The starting design was a 71-residue minibinder with three helices, modelled against a DUF1934 domain-containing protein from Eubacteriaceae bacterium. It had no well-defined position on the target. All structures were computed, and every outcome came from comparing predicted interfaces rather than from measurement.

Target: MNSMHEKKQSDNNVFITIKGNMSQGVGDADVIEFSTEGKLEKLGESLYLTYEESKISGLEGTTTTIRLDEDAMSVMRIGNVNYTMNFAKGTKYFNKYETNYGPLNMGIMTNDIKVTFENNRLKGITLDYDMDINGSNIGNNVVDICVDGE

Starting binder: EEEEEEEKEELIEKIIKLAKKLIFMALFFNDYEYREKLIKKIKKLMKEAGIDEEELTKFLKQILSIIKAFQ

A model of the two together, with the target as the first chain:
């Protein structure tokens, strides 16, 4: 075994921790957190954080990719479930879904996307957004994504 | 009578807060066990607020349909 000749591509493995902080304005907020193993890759000017969904999430057979650009981010799920959610600082996106109770129009207003680096390597993403359903404000969510090397 | 309506309004606020949590969860956090716990709590609070079974069923179906959009 000759570790001197290993390529940096084998060092793409990361631990990903995603923590959600949901509030309706004042005081106490609920925190939800999970961790998973994944991969961090740079392609062009974009960063890609990829992990496989597990039986615990109910999305087994689905690959989740978080794409990070300047002031923009997307969450893409491909496999047994397929969709993309887009976030761009200062921008509101709308997604329409058909439901048994008629069309549902979900609005997501991205307030901020903050990115931190340690030694030129992605260390964290903070996504701050508001959600509404058919024009009615649901609340604010702050999602922290932490990326650690193995 | 006025106190009863205030207590019902407080329960409704708690129900809405939990429903919003379920919706936020569906985007990033699909934890079946935690989701089922929240649904049970919503059902309990709706019964305490005097919401009949038809309204309870309709409300829960709306919440579940939103969650299904991310499934």
């Amino acid at each position: 075994m000759n570790s001197m000749h290993e390529k940096k591509q084998s060092d793409n493995n990361v631990f990903i921790t995603i923590k959600g902080n949901m509030s309706q304005g004042v005081g106490d907020a609920d925190v939800i957190e999970f961790s998973t193993e994944g991969k961090l890759e740079k392609l062009g000017e974009s960063l890609y954080l990829t992990y496989e969904e597990s039986k615990i999430s109910g999305l087994e057979g689905t690959t989740t990719t978080i794409r990070l650009d300047e002031d923009a981010m997307s969450v893409m799920r491909i496999g047994n479930v397929n969709y993309t959610m887009n976030f761009a600082k200062g921008t509101k996106y709308f997604n329409k879904y058909e439901t048994n109770y008629g069309p549902l129009n979900m609005g997501i207003m991205t307030n901020d996307i903050k990115v931190t680096f340690e030694n030129n390597r992605l260390k964290g993403i903070t996504l701050d957004y508001d959600m509404d359903i058919n024009g009615s404000n649901i609340g604010n969510n702050v999602v922290d994504i932490c990326v650690d090397g193995e | 009578e006025e106190e009863e309506e205030e207590e019902k309004e407080e329960l409704i606020e708690k129900i809405i807060k939990l429903a919003k949590k379920l919706i936020f969860m569906a985007l990033f956090f699909n934890d079946y066990e935690y989701r089922e716990k929240l649904i049970k709590k919503i059902k309990k609070l709706m019964k305490e607020a005097g919401i009949d079974e038809e309204e309870l069923t309709k409300f829960l179906k709306q919440i579940l349909s939103i969650i299904k959009a991310f499934q």

## Variant 1: Y32K

With Y32K in helix 2 of the binder, the predicted complex stayed about as before. Neither tyrosine nor lysine gave a dependable placement, so there were no contacts to compare. The start remained the running best.

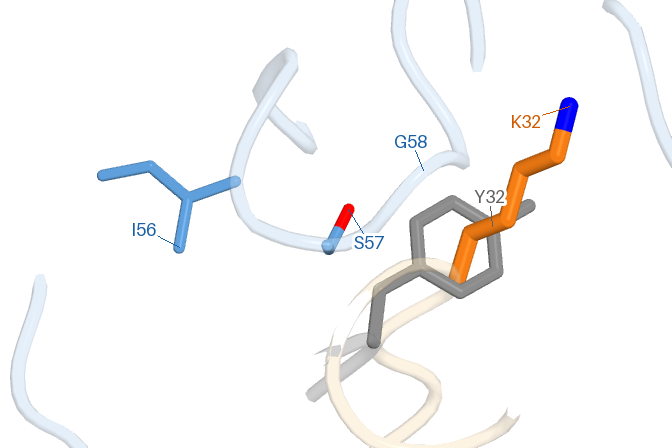
Y32K near target I56, S57 and G58, with the old side chain gray, the new one orange and target residues blue. Only one of the repeated predictions is pictured each time, with dashes for its possible hydrogen bonds; the description keeps to bonds found in a majority of the models.

## Variant 2: K21A+I23F+F29M+N30V

In the K21A+I23F+F29M+N30V variant, predicted recognition of the target was poorer. These mutations in helix 1 and the following loop left the binder without a settled position, so contacts could not explain the decline. They were dropped.

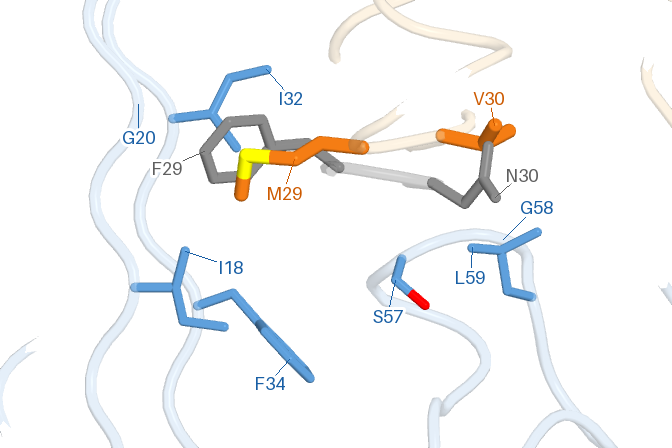
F29M and N30V near target I18, I32, F34, S57 and L59.

## Variant 3: F24L

F24L vs. the running best: far stronger in the prediction. The binder now docked convincingly, with L24 of helix 1 against target M22, M131, G139 and N140. Leucine is hydrophobic but smaller than phenylalanine, and probably let the helix settle close to the strands. F24L was carried forward.

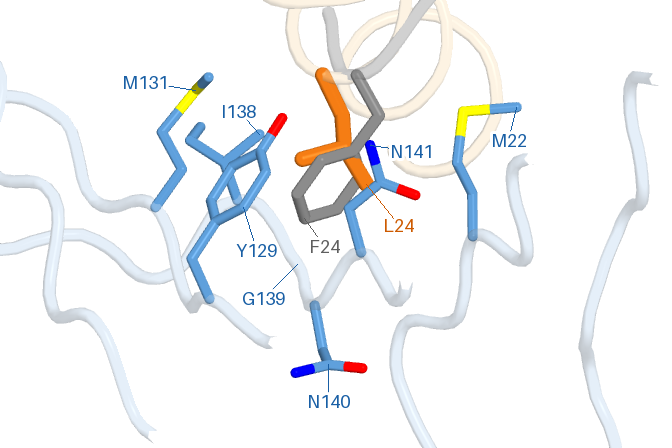
F24L with target M22, M131, G139 and N140.

## Variant 4: K21Y+F28I+Y34M+Q71M

Once K21Y+F28I+Y34M+Q71M was introduced, the modelled interaction weakened sharply, and the placement became uncertain again. Binder K21 had formed salt bridges with target D28 and D30, Y34 had hydrogen-bonded to D30, and Q71 had touched target Y83. Binder F28 had lain among target M73, V75, F87, L127 and V143. Losing the charge or the ring could have mattered, but no single cause was isolated. The set was discarded.

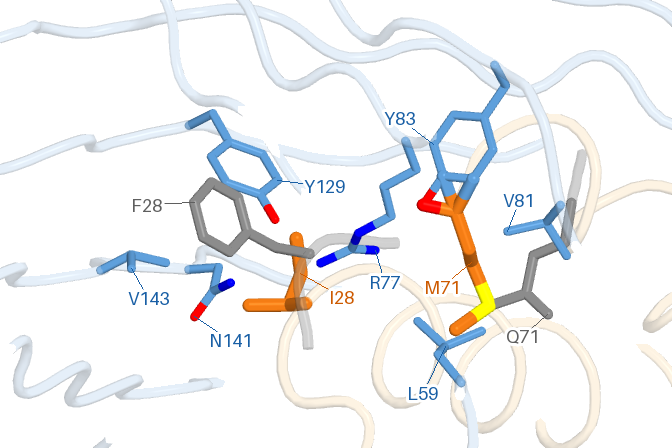
F28I and Q71M near target R77, Y83, Y129 and V143.

## Variant 5: L27I+N30P+Y34I+Q71N

L27I+N30P+Y34I+Q71N probably made little difference to predicted binding. Binder I27 still met target M85, Y129 and M131 but no longer reached M106 or I108. Binder P30 retained target L59, and N71 retained target Y83. Binder I34 kept only target I32, which suggested that the tyrosine's hydrogen bond to D30 was dispensable. The running best stood.

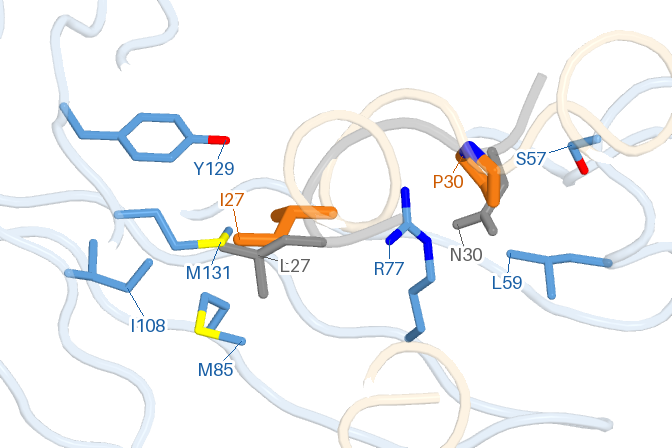
L27I and N30P near target L59, R77, M85 and M131.

## Variant 6: K61E

After K61E, predicted affinity was about the same. In helix 3, the lysine had made no lasting target contact and the glutamate only grazed target Y101, so the charge reversal probably had little to act on. It was not kept.

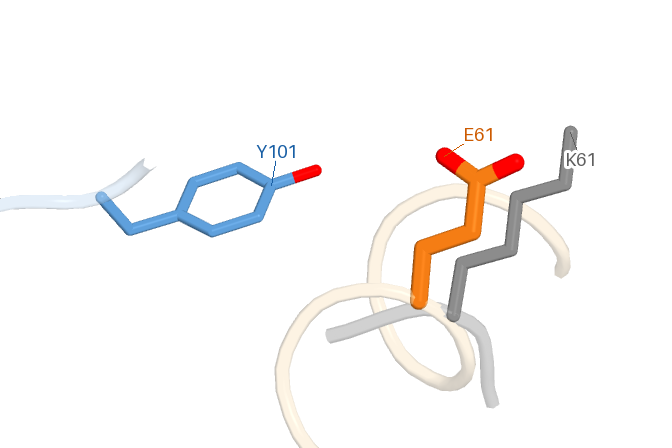
K61E beside target Y101.

## Variant 7: K20E+F28W+Y32W+A69M

Owing to K20E+F28W+Y32W+A69M, the modelled complex weakened. Binder E20 lost the lysine's hydrogen bond to the backbone of target N137. Binder W28 gained a hydrogen bond to target Y129 but left M73, F87 and L127, perhaps being too bulky to sit as phenylalanine had. Binder W32 lost its backbone pairing with target I56, while M69 stayed on target Y97. None was retained.

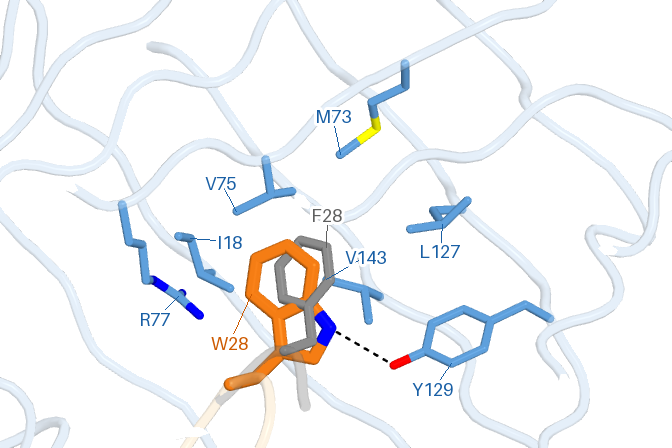
F28W among target I18, M73, V75, L127, Y129 and V143.

## Variant 8: L27I

In the L27I variant, predicted recognition was essentially intact. The isoleucine in this loop kept backbone hydrogen bonds to target R77 and Y83 and stayed against M85, Y129 and M131, though it gave up M106 and I108. Either branched hydrophobic side chain seemed to suit the patch. The running best was unchanged.

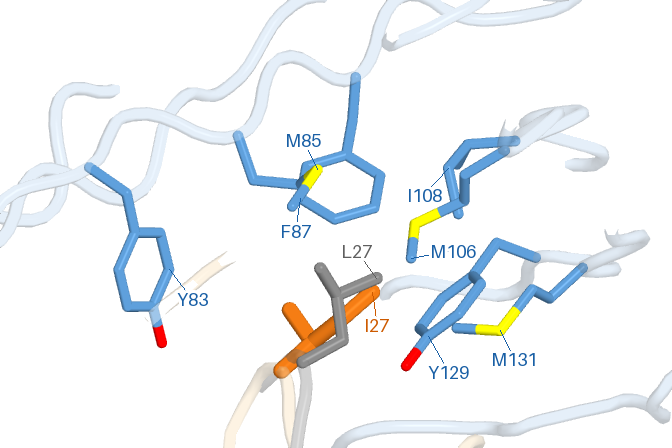
L27I with target Y83, M85, M106, I108, Y129 and M131.

## Variant 9: Y32R+Q71A

Y32R+Q71A vs. the running best: weaker, as computed. Binder R32 preserved the backbone pairing with target I56 and added a salt bridge to E60. Binder A71 moved from target Y83 to V81, and L27 lost target Y129. The new charge pair did not yield a net gain, and both mutations were dropped.

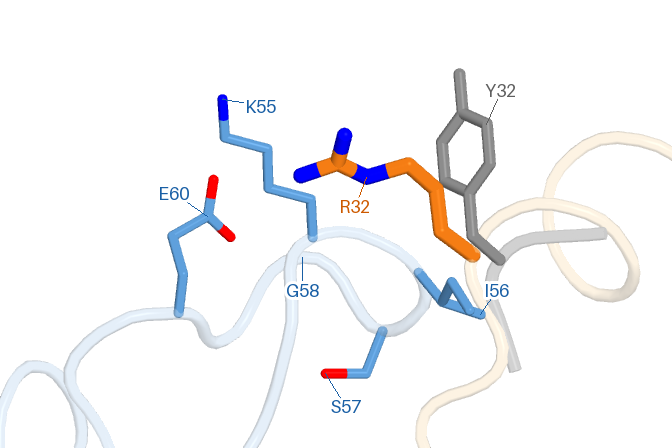
Y32R near target I56, S57 and E60.

## Variant 10: Y34E+I66D

Once Y34E+I66D was introduced, the predicted interaction became much weaker and the binder lost its defined position. Binder Y34 had rested on target M22, D30 and I32, and I66 on target L104. One new carboxylate may have been repelled by D30, and the other may have been a poor partner for leucine. The pair was discarded.

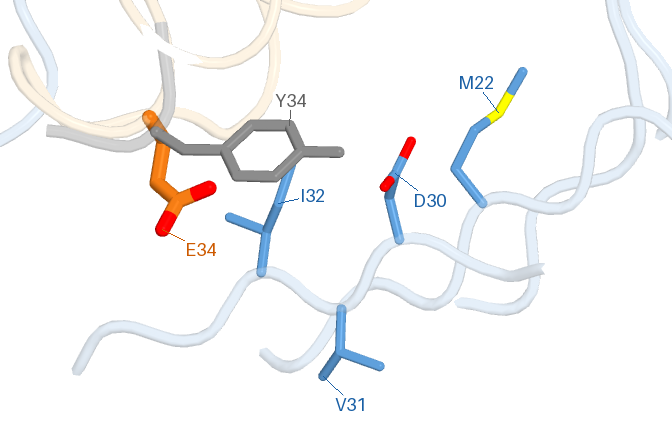
Y34E near target M22, D30 and I32.

## Variant 11: I23A+L24M

I23A+L24M probably impaired binding, according to the prediction. Binder I23 had leaned on target I138, whereas alanine only brushed M131, I133 and I138. Binder M24 kept target M22 and G139 and reached I138, but lost M131 and N140. Together they may have loosened the hydrophobic fit of helix 1. Neither was kept.

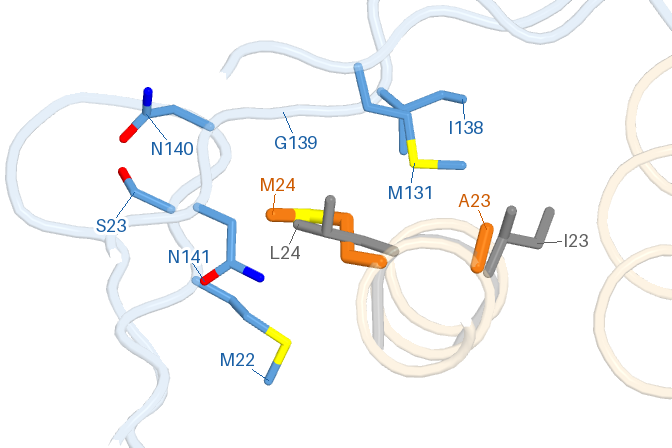
L24M and I23A near target M22, M131, I138 and G139.

## Variant 12: Q62R+A69I

After Q62R+A69I, predicted affinity was higher. Both helix 3 positions kept their partners, R62 on target Y101 and I69 on target Y97. Arginine can lie across an aromatic ring, and isoleucine offers more nonpolar surface than alanine, so either might have helped. Binder F28 also gained target Y129 while losing its backbone hydrogen bond to R77. Both mutations joined F24L in the running best.

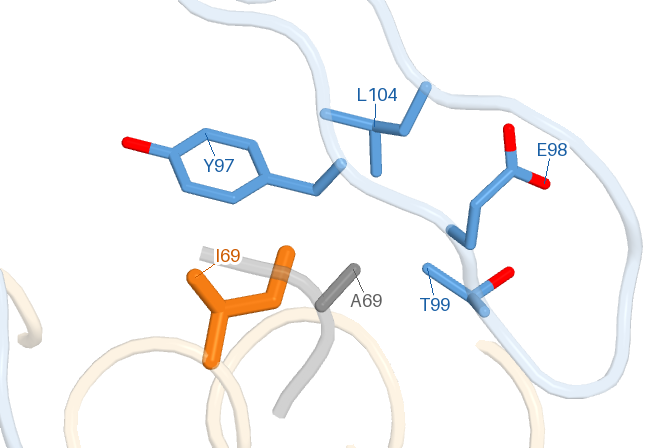
A69I near target Y97, T99 and L104.

## Variant 13: Y32F+I66Q

Owing to Y32F+I66Q, the predicted complex weakened greatly. Binder F32 paired its backbone with target I56, which the tyrosine had only skimmed in the running best, and touched G58. Binder Q66 still met target L104, but with a polar side chain. Binder I69 lost target Y97, and L27 and F28 both lost target Y129. As with I66D, polarity at position 66 was a plausible but unisolated cause. The pair was dropped.

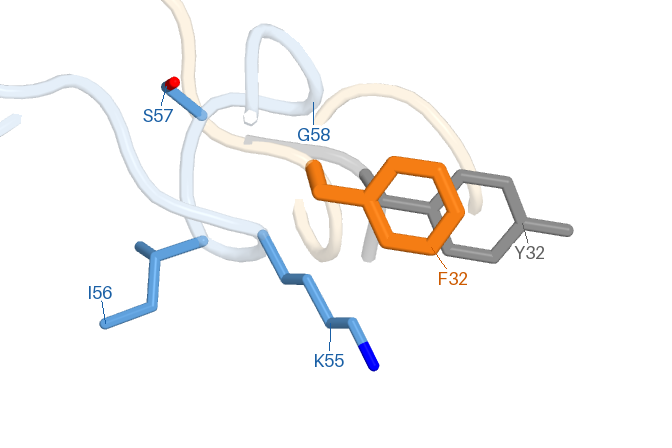
Y32F beside target I56, S57 and G58.

## Variant 14: K17R+L27I+F29N+Y32K

In the K17R+L27I+F29N+Y32K variant, predicted recognition was better. Binder R17 preserved the salt bridge to target D28, and I27 traded side-chain contact with target Y83 and Y129 for M131. Binder F29 had spread over target I18, K19, G20, I32 and F34, while the smaller asparagine kept I32 and hydrogen-bonded to N141. Binder K32 paired its backbone with target I56 and touched G58.

The new polar contact at position 29 may have helped, but it was never tested alone. L27I and Y32K had each been neutral in earlier backgrounds. All four were carried forward.

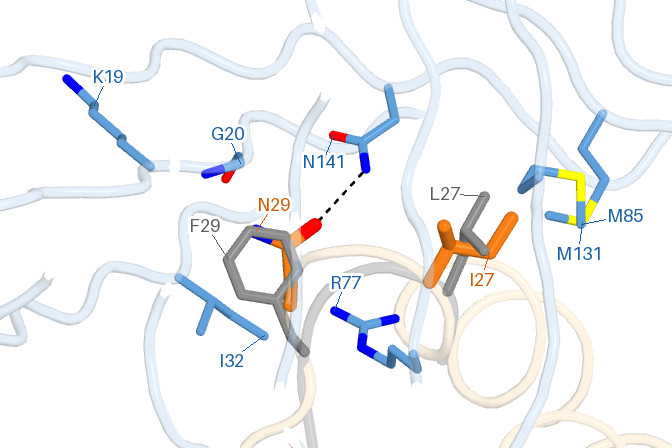
L27I and F29N with target I32, R77, M85, M131 and N141.

## Variant 15: N30P+Q71N

N30P+Q71N vs. the running best: about equivalent in the prediction. Binder P30 kept target S57 and added L59, while N71 only skirted target L59 and V81. As in variant 5, these two substitutions seemed tolerated. They were not adopted.

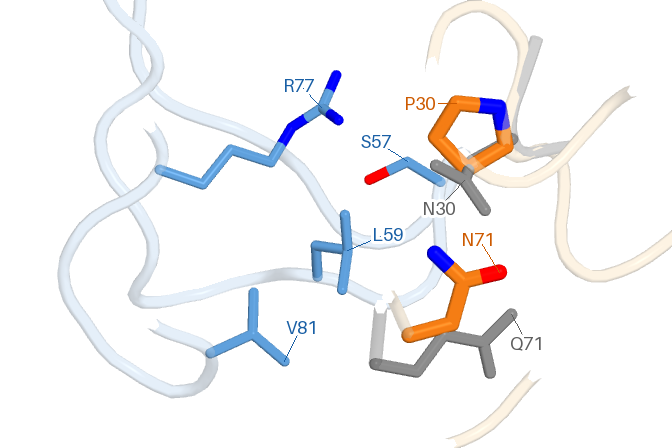
N30P and Q71N near target S57, L59 and V81.

## Variant 16: L24F+N29K

Once L24F+N29K was introduced, the modelled interaction weakened sharply, and the binder shifted on the target. Binder F24 left target M131, G139, N140 and N141 for I18, G20, I32, F34 and V143, keeping M22. Binder K29 lost the hydrogen bond to target N141 and lay against F34 and E53. Together with variant 3, this suggested that the ring fitted poorly where leucine sat, although N29K may have contributed. Both were discarded.

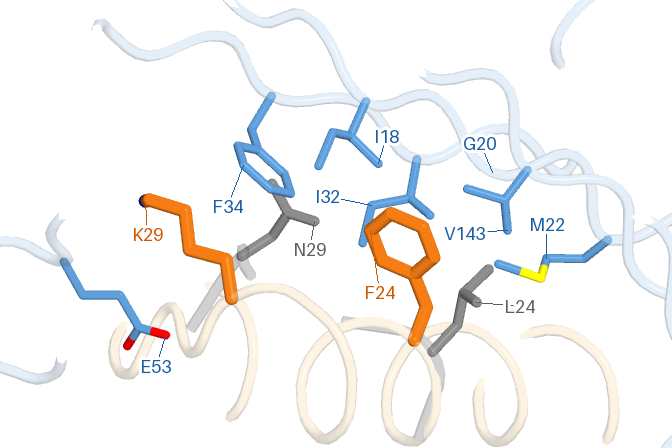
L24F and N29K near target I18, M22, I32, F34 and E53, with the old binder laid onto the new pose.

## Variant 17: R17N+R35T

R17N+R35T probably left predicted binding about where it was. Binder N17 kept the backbone hydrogen bond to target Q24 but lost the salt bridge to D28, which therefore looked dispensable. Binder R35 had scarcely reached target S57, and threonine made no stable contact. The running best stood.

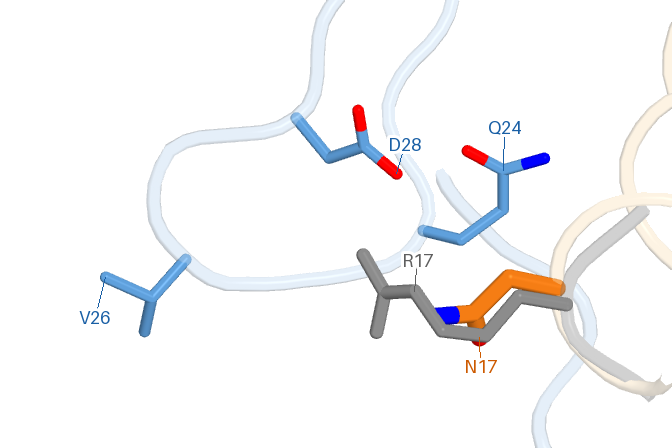
R17N near target Q24, V26 and D28.

## The final design

Variant 14 was the best overall, carrying K17R+F24L+L27I+F29N+Y32K+Q62R+A69I. Its interface was predicted with confidence and ranked far above the start.

Final binder: EEEEEEEKEELIEKIIRLAKKLILMAIFNNDKEYREKLIKKIKKLMKEAGIDEEELTKFLKRILSIIKIFQ

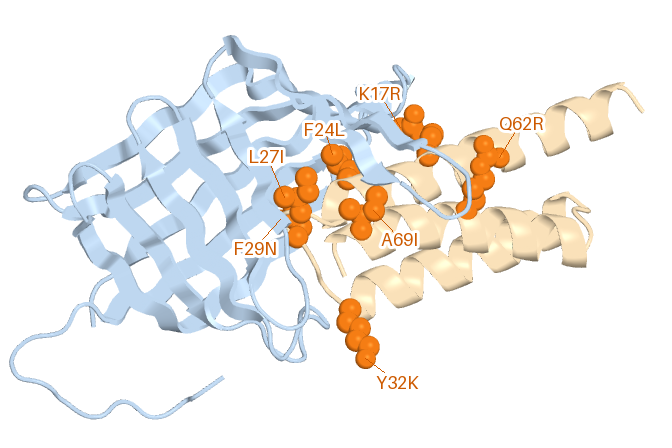
The final complex, with the target pale blue, the binder pale orange and side chains that differ from the start as orange spheres.

## What the target wanted

The predictions favored hydrophobic side chains of the right size against the target's strands. The clearest case was leucine at binder position 24, against target M22, M131 and G139 to N141. Around it in the binder, I23 met target I133 and I138, leucine or isoleucine at 27 met target M85 and M131, and F28 sat among target M73, V75, F87, L127, Y129 and V143. Helix 3 extended this surface with I66 on target L104, I69 and F70 on target Y97, and R62 on target Y101.

The favored polar contacts were binder K20 with the backbone of target N137, K21 with target D30, N29 with target N141, and the backbones of binder 27 and 32 with target R77 and I56. Binder positions 17, 30, 35, 61 and 71 tolerated at least some change.

The predictions argued most directly against phenylalanine at binder position 24. On evidence from combined mutations only, they also disfavored shrinking I23, replacing F28 with isoleucine or tryptophan, placing an acid at 34 near target D30, and making position 66 polar or charged.